Q: What is the target, and where does the binder sit?

A: It is the trafficking protein particle complex subunit 13 N-terminal domain-containing protein of Rubroshorea leprosula, possibly just one domain of it. The site consists mostly of strands, with neighbouring loops and a short helical stretch. All structures and outcomes here are model predictions, so experiments might show something different.

Q: The target sequence is: MGLSGLLVLPQSFGAIYLGETFCSYISINNSSNYEVRDIIIKAEIQTERQRILLLDTSKSPVESIRAGGRYDFIVEHDVKELGAHTPVCTALYNDGDGERKYLPQFFKFIVSNPLSVRTKVRAVKVG

The starting design, a 90-residue minibinder, is: MLEEEKEITLDDDGEKATLSTYKEGNAMMMIIDTDDGRYIMTMSASSDDDDDDDDDKSKIVIYMLPAKADNSNYPKMKEIVRLVIDELRR

This is the structural model for those sequences.
């Protein structure tokens, strides 16, 4: 497949329906040879109406992630809105040079009404 | 496109499941077929590495692995997610 098809794979995740739960494992990995320190992690879901906070370590930053180490967590959200949802995870950290770095990661999914799916299933009638 | 298909063993009863991995660039989708249903995970990553092989800089990678269970069995989904992550780290 071509390189331009990357976003199609996340869309193949399928629909999430109202009342279902979005769930994601998130892993922040330090692939460097250095310890990184003072990591602030924020995870949220952005919808057309609001931003829904799932995790915020600002008051208790992750002290450090050793070289080759990781920090893992699971986020969950019971879906109540239709339309596009964008989960976002950001990390703010001090690198080995003491420079403050910012790194985001996101995902997209669409929330649908389950009644619309039932209507499509029942639409095959020849009058 | 399907990149790899293999059998994995779940922790709970030794149940065998099929892990199918599809890759495109920086993104991956994994479908896990078990006796009680299908679980779908995606994975994508971002990195702070604009200058790739310069190792005097910190390299942080964020993996996000959204998961879905067609049968809504979220406790089992969490188990499967952890097993898949362990498999990816081998």
């Amino acid at each position: 497949m071509g390189l331009s098809g990357l976003l199609v794979l996340p869309q193949s995740f399928g629909a999430i329906y109202l009342g279902e739960t979005f769930c994601s494992y998130i892993s922040i990995n330090n692939s460097s040879n250095y310890e990184v320190r003072d990591i602030i992690i924020k995870a949220e879901i952005q919808t057309e109406r609001q931003r829904i906070l799932l995790l915020d370590t600002s008051k208790s930053p992750v002290e450090s992630i050793r070289a080759g180490g990781r920090y893992d967590f699971i986020v969950e959200h019971d879906v109540k809105e239709l339309g596009a949802h964008t989960p976002v995870c950001t990390a703010l950290y001090n690198d080995g040079d003491g420079e403050r770095k910012y790194l985001p990661q996101f995902f997209k999914f669409i929330v649908s009404n389950p009644l619309s799916v039932r209507t499509k299933v029942r639409a095959v009638k020849v009058g | 496109m399907l990149e790899e298909e293999k059998e994995i063993t779940l922790d709970d009863d030794g149940e065998k499941a099929t892990l199918s991995t599809y890759k495109e660039g920086n993104a991956m989708m994994m479908i896990i077929d078990t006796d009680d249903g299908r679980y779908i995970m995606t994975m994508s990553a971002s990195s702070d590495d604009d200058d790739d092989d310069d190792d005097d800089k910190s390299k942080i990678v964020i993996y996000m692995l959204p998961a879905k269970a067609d049968n809504s069995n979220y406790p089992k989904m969490k188990e499967i997610v952890r097993l898949v992550i362990d498999e990816l780290r081998r």

How do they meet?

A: The binder's fifth strand pairs with the target's strand through backbone hydrogen bonds to C23, Y25, S27 and N29. The binder's second helix lies against target C23, Y25 and R70. Each round is compared with the reference, the best design so far.

Q: Does S58->G weaken or strengthen binding to the target?

A: It strengthens predicted binding, and this design becomes the reference. In a binder loop just before the fifth strand, serine rests against target D95, whereas glycine forms a backbone-to-backbone hydrogen bond with it. Glycine's flexibility may let the loop reach that geometry. The binder also repositions, gaining hydrogen bonds to target R70 and N29 and losing one to Q105, so the benefit may not be purely local.

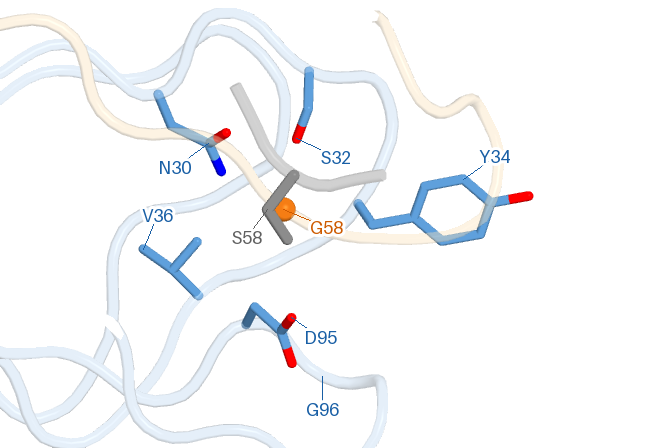
S58->G near target Y34, V36 and D95, with the old side chain gray, the new one orange and target residues blue. Throughout, dashed lines are the polar contacts of just the one model drawn; only those that persist from model to model count as bonds in the text.

Q: Does A27->K make this a better binder?

A: No, it is predicted to be far worse, and no reliable binding arrangement emerges. A27, in the binder's third strand, has no consistent contact with the target, so the contacts don't explain this result.

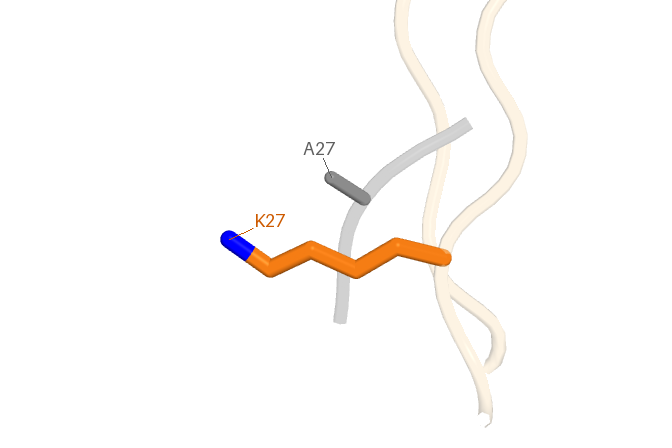
A27->K overlaid on the reference pose, with no target residue near enough to draw.

Q: Can you tell me whether L65->E weakens or strengthens the grip?

A: It greatly weakens the predicted grip, leaving the binder's placement uncertain. L65, in the fifth strand, hydrogen-bonds through its backbone to target S24 and Y25 while its side chain meets target L9. A charge is probably costly in that nonpolar setting.

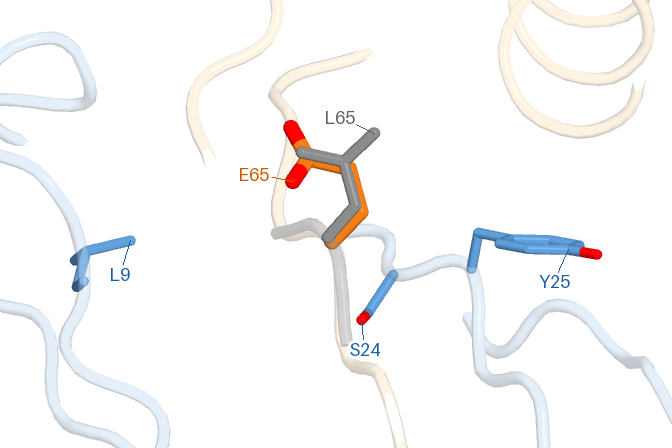
L65->E beside target L9, S24 and Y25.

Q: Would you expect L65->V to destabilise the complex?

A: Yes, it is likely destabilised. Valine keeps the backbone bonds to target S24 and Y25 but loses the contact with L9. Although nonpolar and well suited to strands, it is shorter than leucine, which suggests that reach matters here.

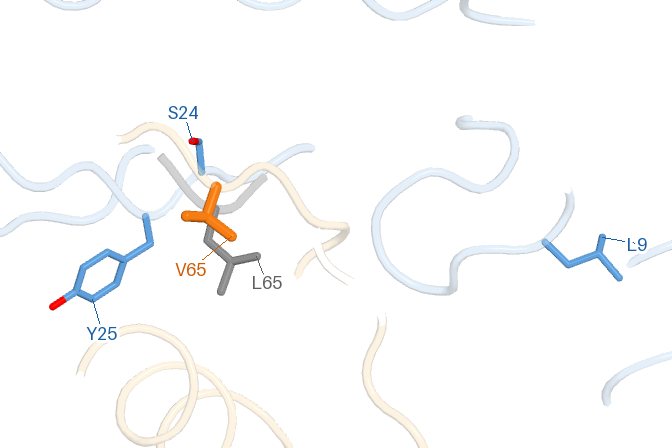
L65->V with target L9, S24 and Y25.

Q: Does R89->L weaken or strengthen binding?

A: Neither; predicted binding is steady. Arginine, at the end of the binder's second helix, hydrogen-bonds to target Y71 and the backbone of D72. Leucine cannot make those bonds and only grazes target S27, N29 and R70. The binder resettles with new contacts to target F13, L103 and Q105, which may compensate.

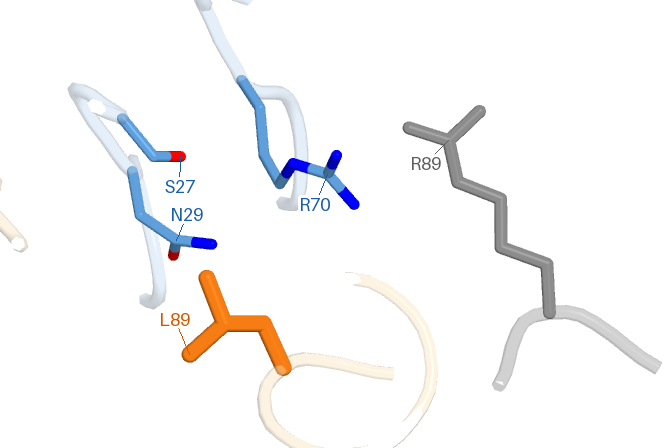
R89->L near target S27, N29 and R70, with the old binder overlaid on the new pose.

Q: Is the binder any better with M64->Q?

A: No, it is modelled as far worse. From the fifth strand, methionine nestles against target I26 and Q105. The binder shifts, and glutamine only brushes these and neighbours such as P87, C89 and F107. The two side chains are similar in length, so the likely problem is a polar amide in mostly hydrophobic surroundings.

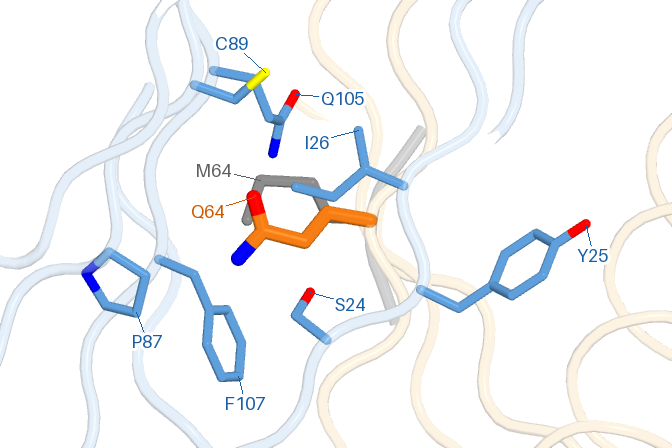
M64->Q among target I26, P87, C89, Q105 and F107.

Q: What do L65->H and R89->L together do to the grip?

A: They sharply weaken it in the prediction. Histidine keeps the backbone bonds and leans on target Y25, but loses L9 as the binder moves. Leucine at binder position 89 again gives up arginine's hydrogen bonds. Since R89->L alone is about neutral, histidine is the likely cause, its polar ring perhaps a poor substitute for leucine's branched hydrocarbon.

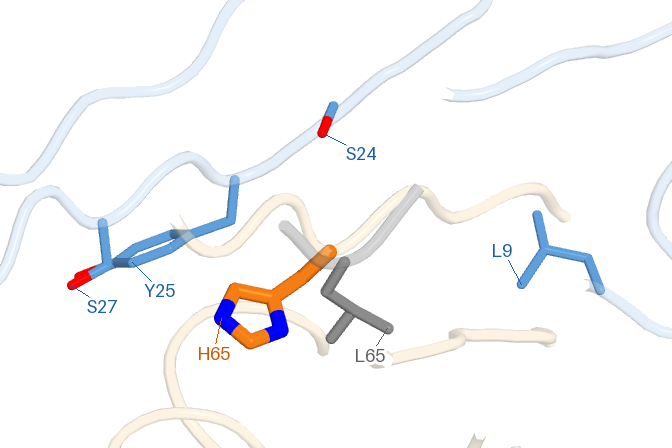
L65->H beside target L9, S24, Y25 and S27.

Q: Would you expect R89->M to destabilise the complex?

A: No, stability likely stays the same. Like leucine, methionine drops the bonds to target Y71 and D72 and skims S27, N29 and R70, while the binder moves and picks up contacts elsewhere. Arginine's bonds appear dispensable.

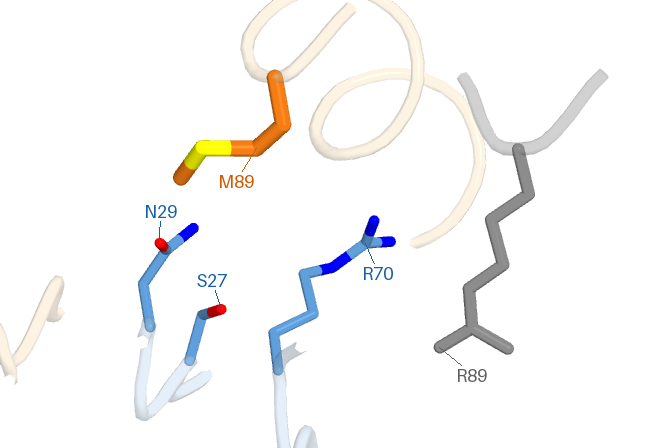
R89->M near target S27, N29 and R70, with the old binder overlaid on the new pose.

Q: Does M77->E weaken or strengthen binding?

A: It greatly weakens predicted binding. Methionine reaches from the binder's second helix to target L7 and L9. With glutamate, the binder reorients and this position makes only glancing contact with target C23. A carboxylate probably cannot offset the cost of shedding water against such a nonpolar surface.

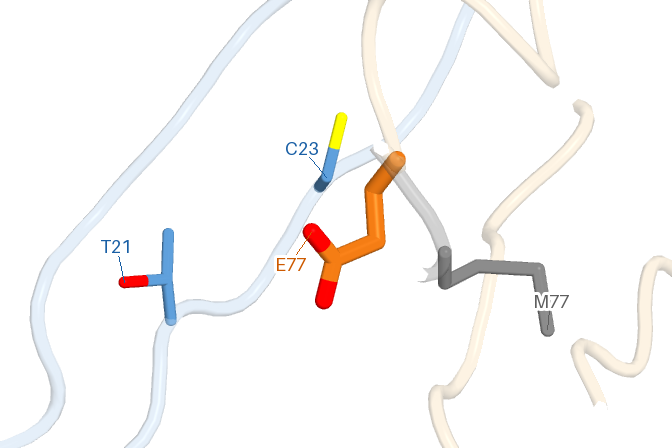
M77->E near target T21 and C23, with the old binder overlaid on the new pose.

Q: Do K57->R and I62->R make this a better binder?

A: No, a far worse one by prediction, with no dependable placement. Binder K57, in a loop, touches target D95 and lies near the like-charged K101. Binder I62, in the fifth strand, sits among target I28, C89, T90, L103 and Q105. Putting a long, charged side chain into that largely nonpolar patch looks the more disruptive change, but the round doesn't separate the two.

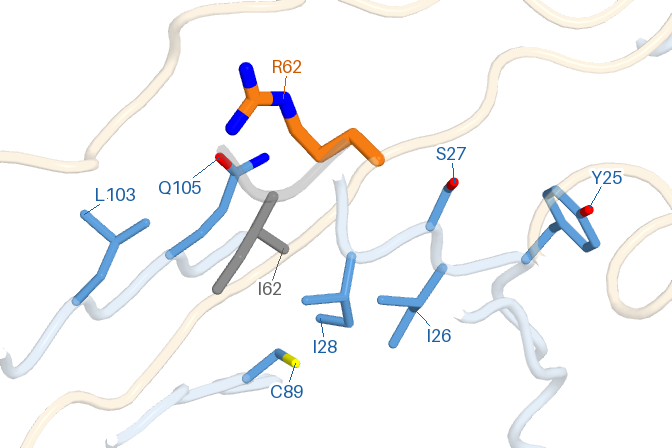
I62->R overlaid on the reference pose, near target I28, C89, L103 and Q105.

Q: Can you tell me whether L65->D weakens or strengthens the grip?

A: The modelled grip is much weaker. Aspartate keeps the backbone pairing with target Y25 but loses the S24 bond and the L9 contact. The binder's fourth strand also lets go of target G5, L6 and L7. Together with glutamate, valine and histidine, this suggests that the position needs both leucine's shape and its nonpolar character.

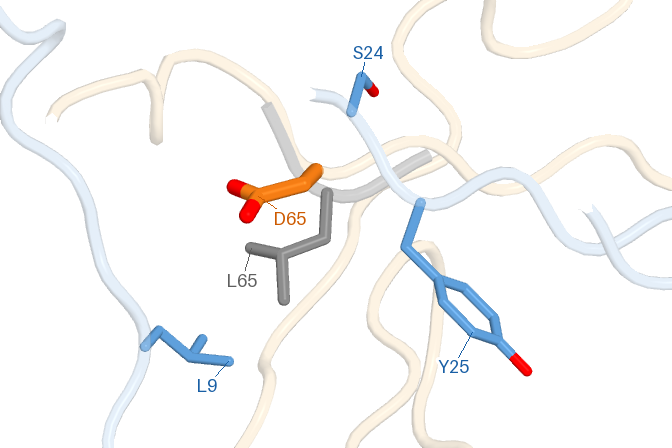
L65->D next to target L9, S24 and Y25.

Q: Would you expect Y63->Q with M64->H to destabilise the complex?

A: Yes, it is likely destabilised severely, and no trustworthy arrangement is found. In the reference, binder Y63 pairs with the backbone of target S27 and lies against N29, while binder M64 meets target I26 and Q105. Losing methionine may hurt as it does with M64->Q, but neither change is tested alone.

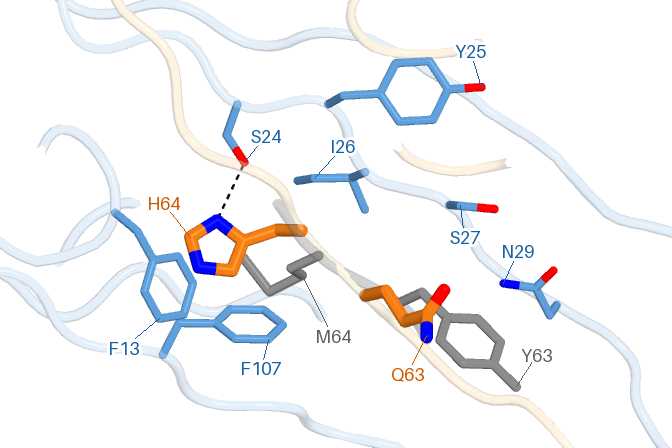
Y63->Q and M64->H near target Y25, I26, S27, N29 and F107.

Q: Do K68->L and R82->D weaken or strengthen binding?

A: They strengthen predicted binding, and both carry forward into the new reference. At the end of the binder's fifth strand, lysine touches target F13 and I16, hydrogen-bonds to the backbone of A15 and forms a salt bridge with E20. Leucine gives up those polar links and rests against I16 and E20. In the binder's second helix, arginine only grazes target I74, whereas aspartate forms a salt bridge with target R70, though it also sits near the like-charged D72.

Nonpolar packing and the new charge pair could each help. The binder also repositions, gaining contacts with target P10 and S12, so neither change can take the credit alone.

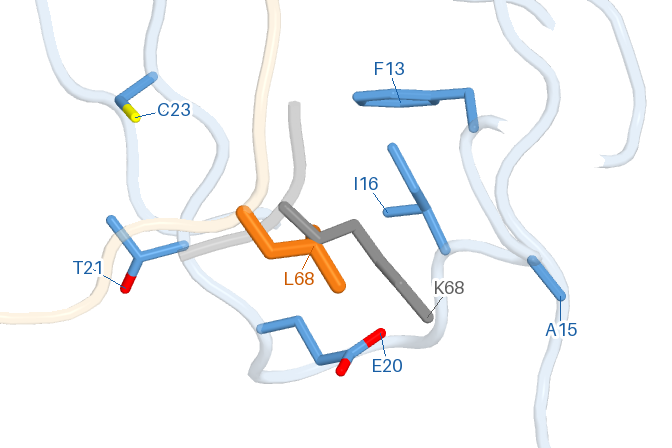
K68->L beside target F13, A15, I16 and E20.

Q: Does P66->T make this a better binder?

A: No, it is computed to be far worse, with no convincing bound position. Proline, in the fifth strand, fits among target L9, F13, F22 and F107. Its ring suits these hydrophobic neighbours and restrains the backbone. Threonine adds a hydroxyl and removes that restraint, and either could matter.

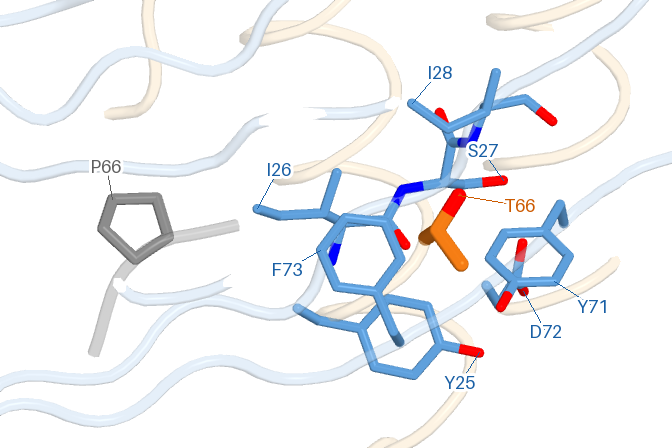
P66->T overlaid on the reference pose, with target Y25, I26, S27, I28 and F73 drawn.

Q: Does S46->A loosen or tighten the grip?

A: Neither, the predicted grip is essentially unchanged. This binder loop serine has no lasting target contact in the reference, and alanine only brushes target L103. The hydroxyl seems to contribute little.

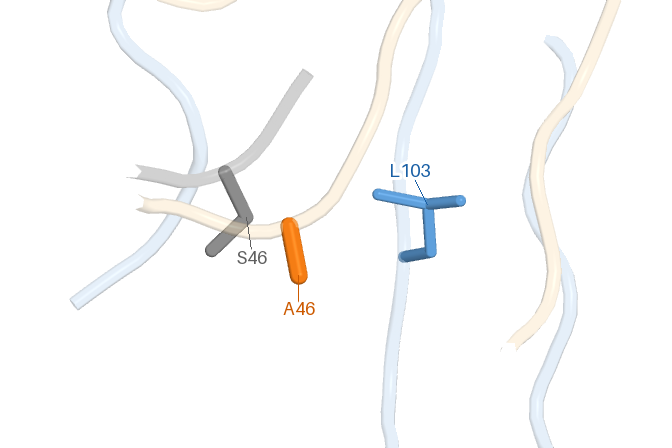
S46->A near target L103.

Q: Would you expect I40->F with R89->L to destabilise the complex?

A: No, stability likely stays about the same. Isoleucine, in the binder's fourth strand, touches target P10 and F13; phenylalanine keeps both and adds S12. Binder R89, which in this reference hydrogen-bonds to target N29 and the backbone of G68, gives way to a leucine with no persistent contact. Both changes could be harmless, or they could offset each other.

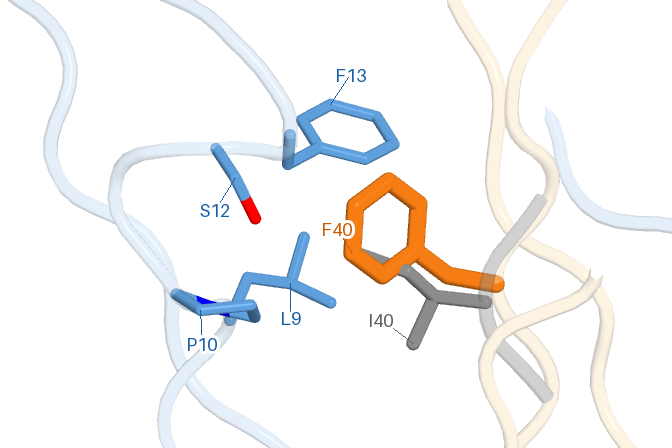
I40->F beside target L9, P10, S12 and F13.

Q: Does I40->F alone weaken or strengthen binding?

A: Neither; it is predicted to hold steady. Phenylalanine meets target P10 and F13 just as isoleucine does, so there appears to be room for the ring but no reward for it. This also suggests that R89->L is about neutral in the previous round.

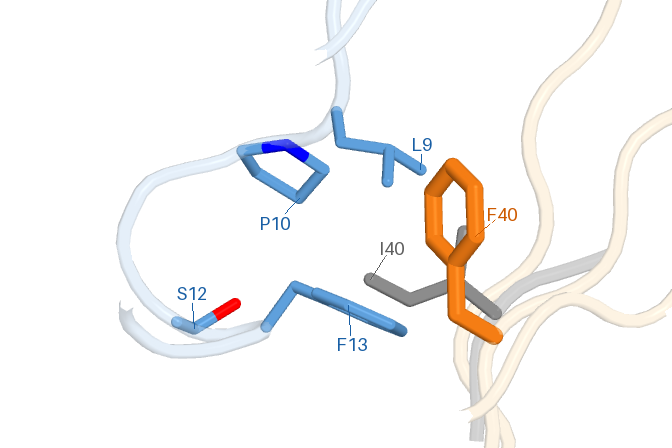
I40->F on its own, with target L9, P10, S12 and F13.

Q: Which design is best overall?

A: The one carrying S58->G, K68->L and R82->D. It is predicted to bind far better than the starting design, and its interface is modelled with confidence.

Its sequence is: MLEEEKEITLDDDGEKATLSTYKEGNAMMMIIDTDDGRYIMTMSASSDDDDDDDDDKGKIVIYMLPALADNSNYPKMKEIVDLVIDELRR

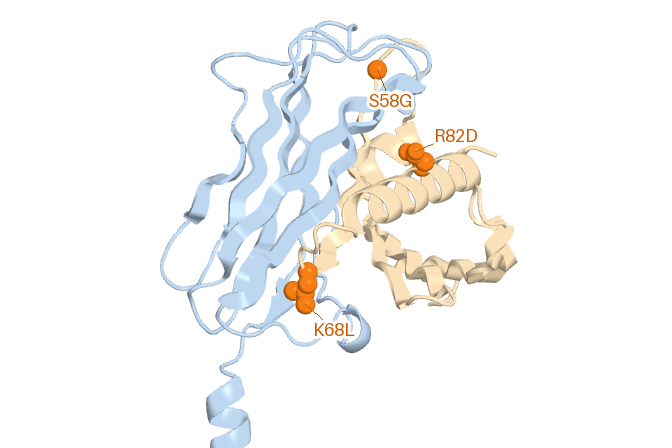
The final complex, with the target pale blue, the binder pale orange and side chains that differ from the start as orange spheres.

Q: What does this target want from a binder?

A: The predictions favor a strand that pairs with the target's backbone from C23 to N29 and presents nonpolar side chains. Binder M64 faces target I26, C89 and F107, and binder P66 sits in the phenylalanine cluster. Leucine is the best residue tried at binder position 65, although its contact with target L9 is absent from the final model. Binder I60 and I62 cover the patch around target I28 and L103, though neither is tested alone. On the helix, binder M77 supplies another nonpolar contact, finally against target C23 and Y25.

Around this core, the predictions favor glycine at binder position 58 for a backbone bond to target D95. They also favor, as a pair, leucine at binder position 68 beside target I16 and aspartate at 82 opposite target R70. Binder positions 40, 46 and 89 tolerate the changes tried without predicted gain.

They argue against polar or charged replacements at binder positions 64, 65, 66 and 77, a shorter side chain at 65, lysine at 27, and the paired arginines at 57 and 62.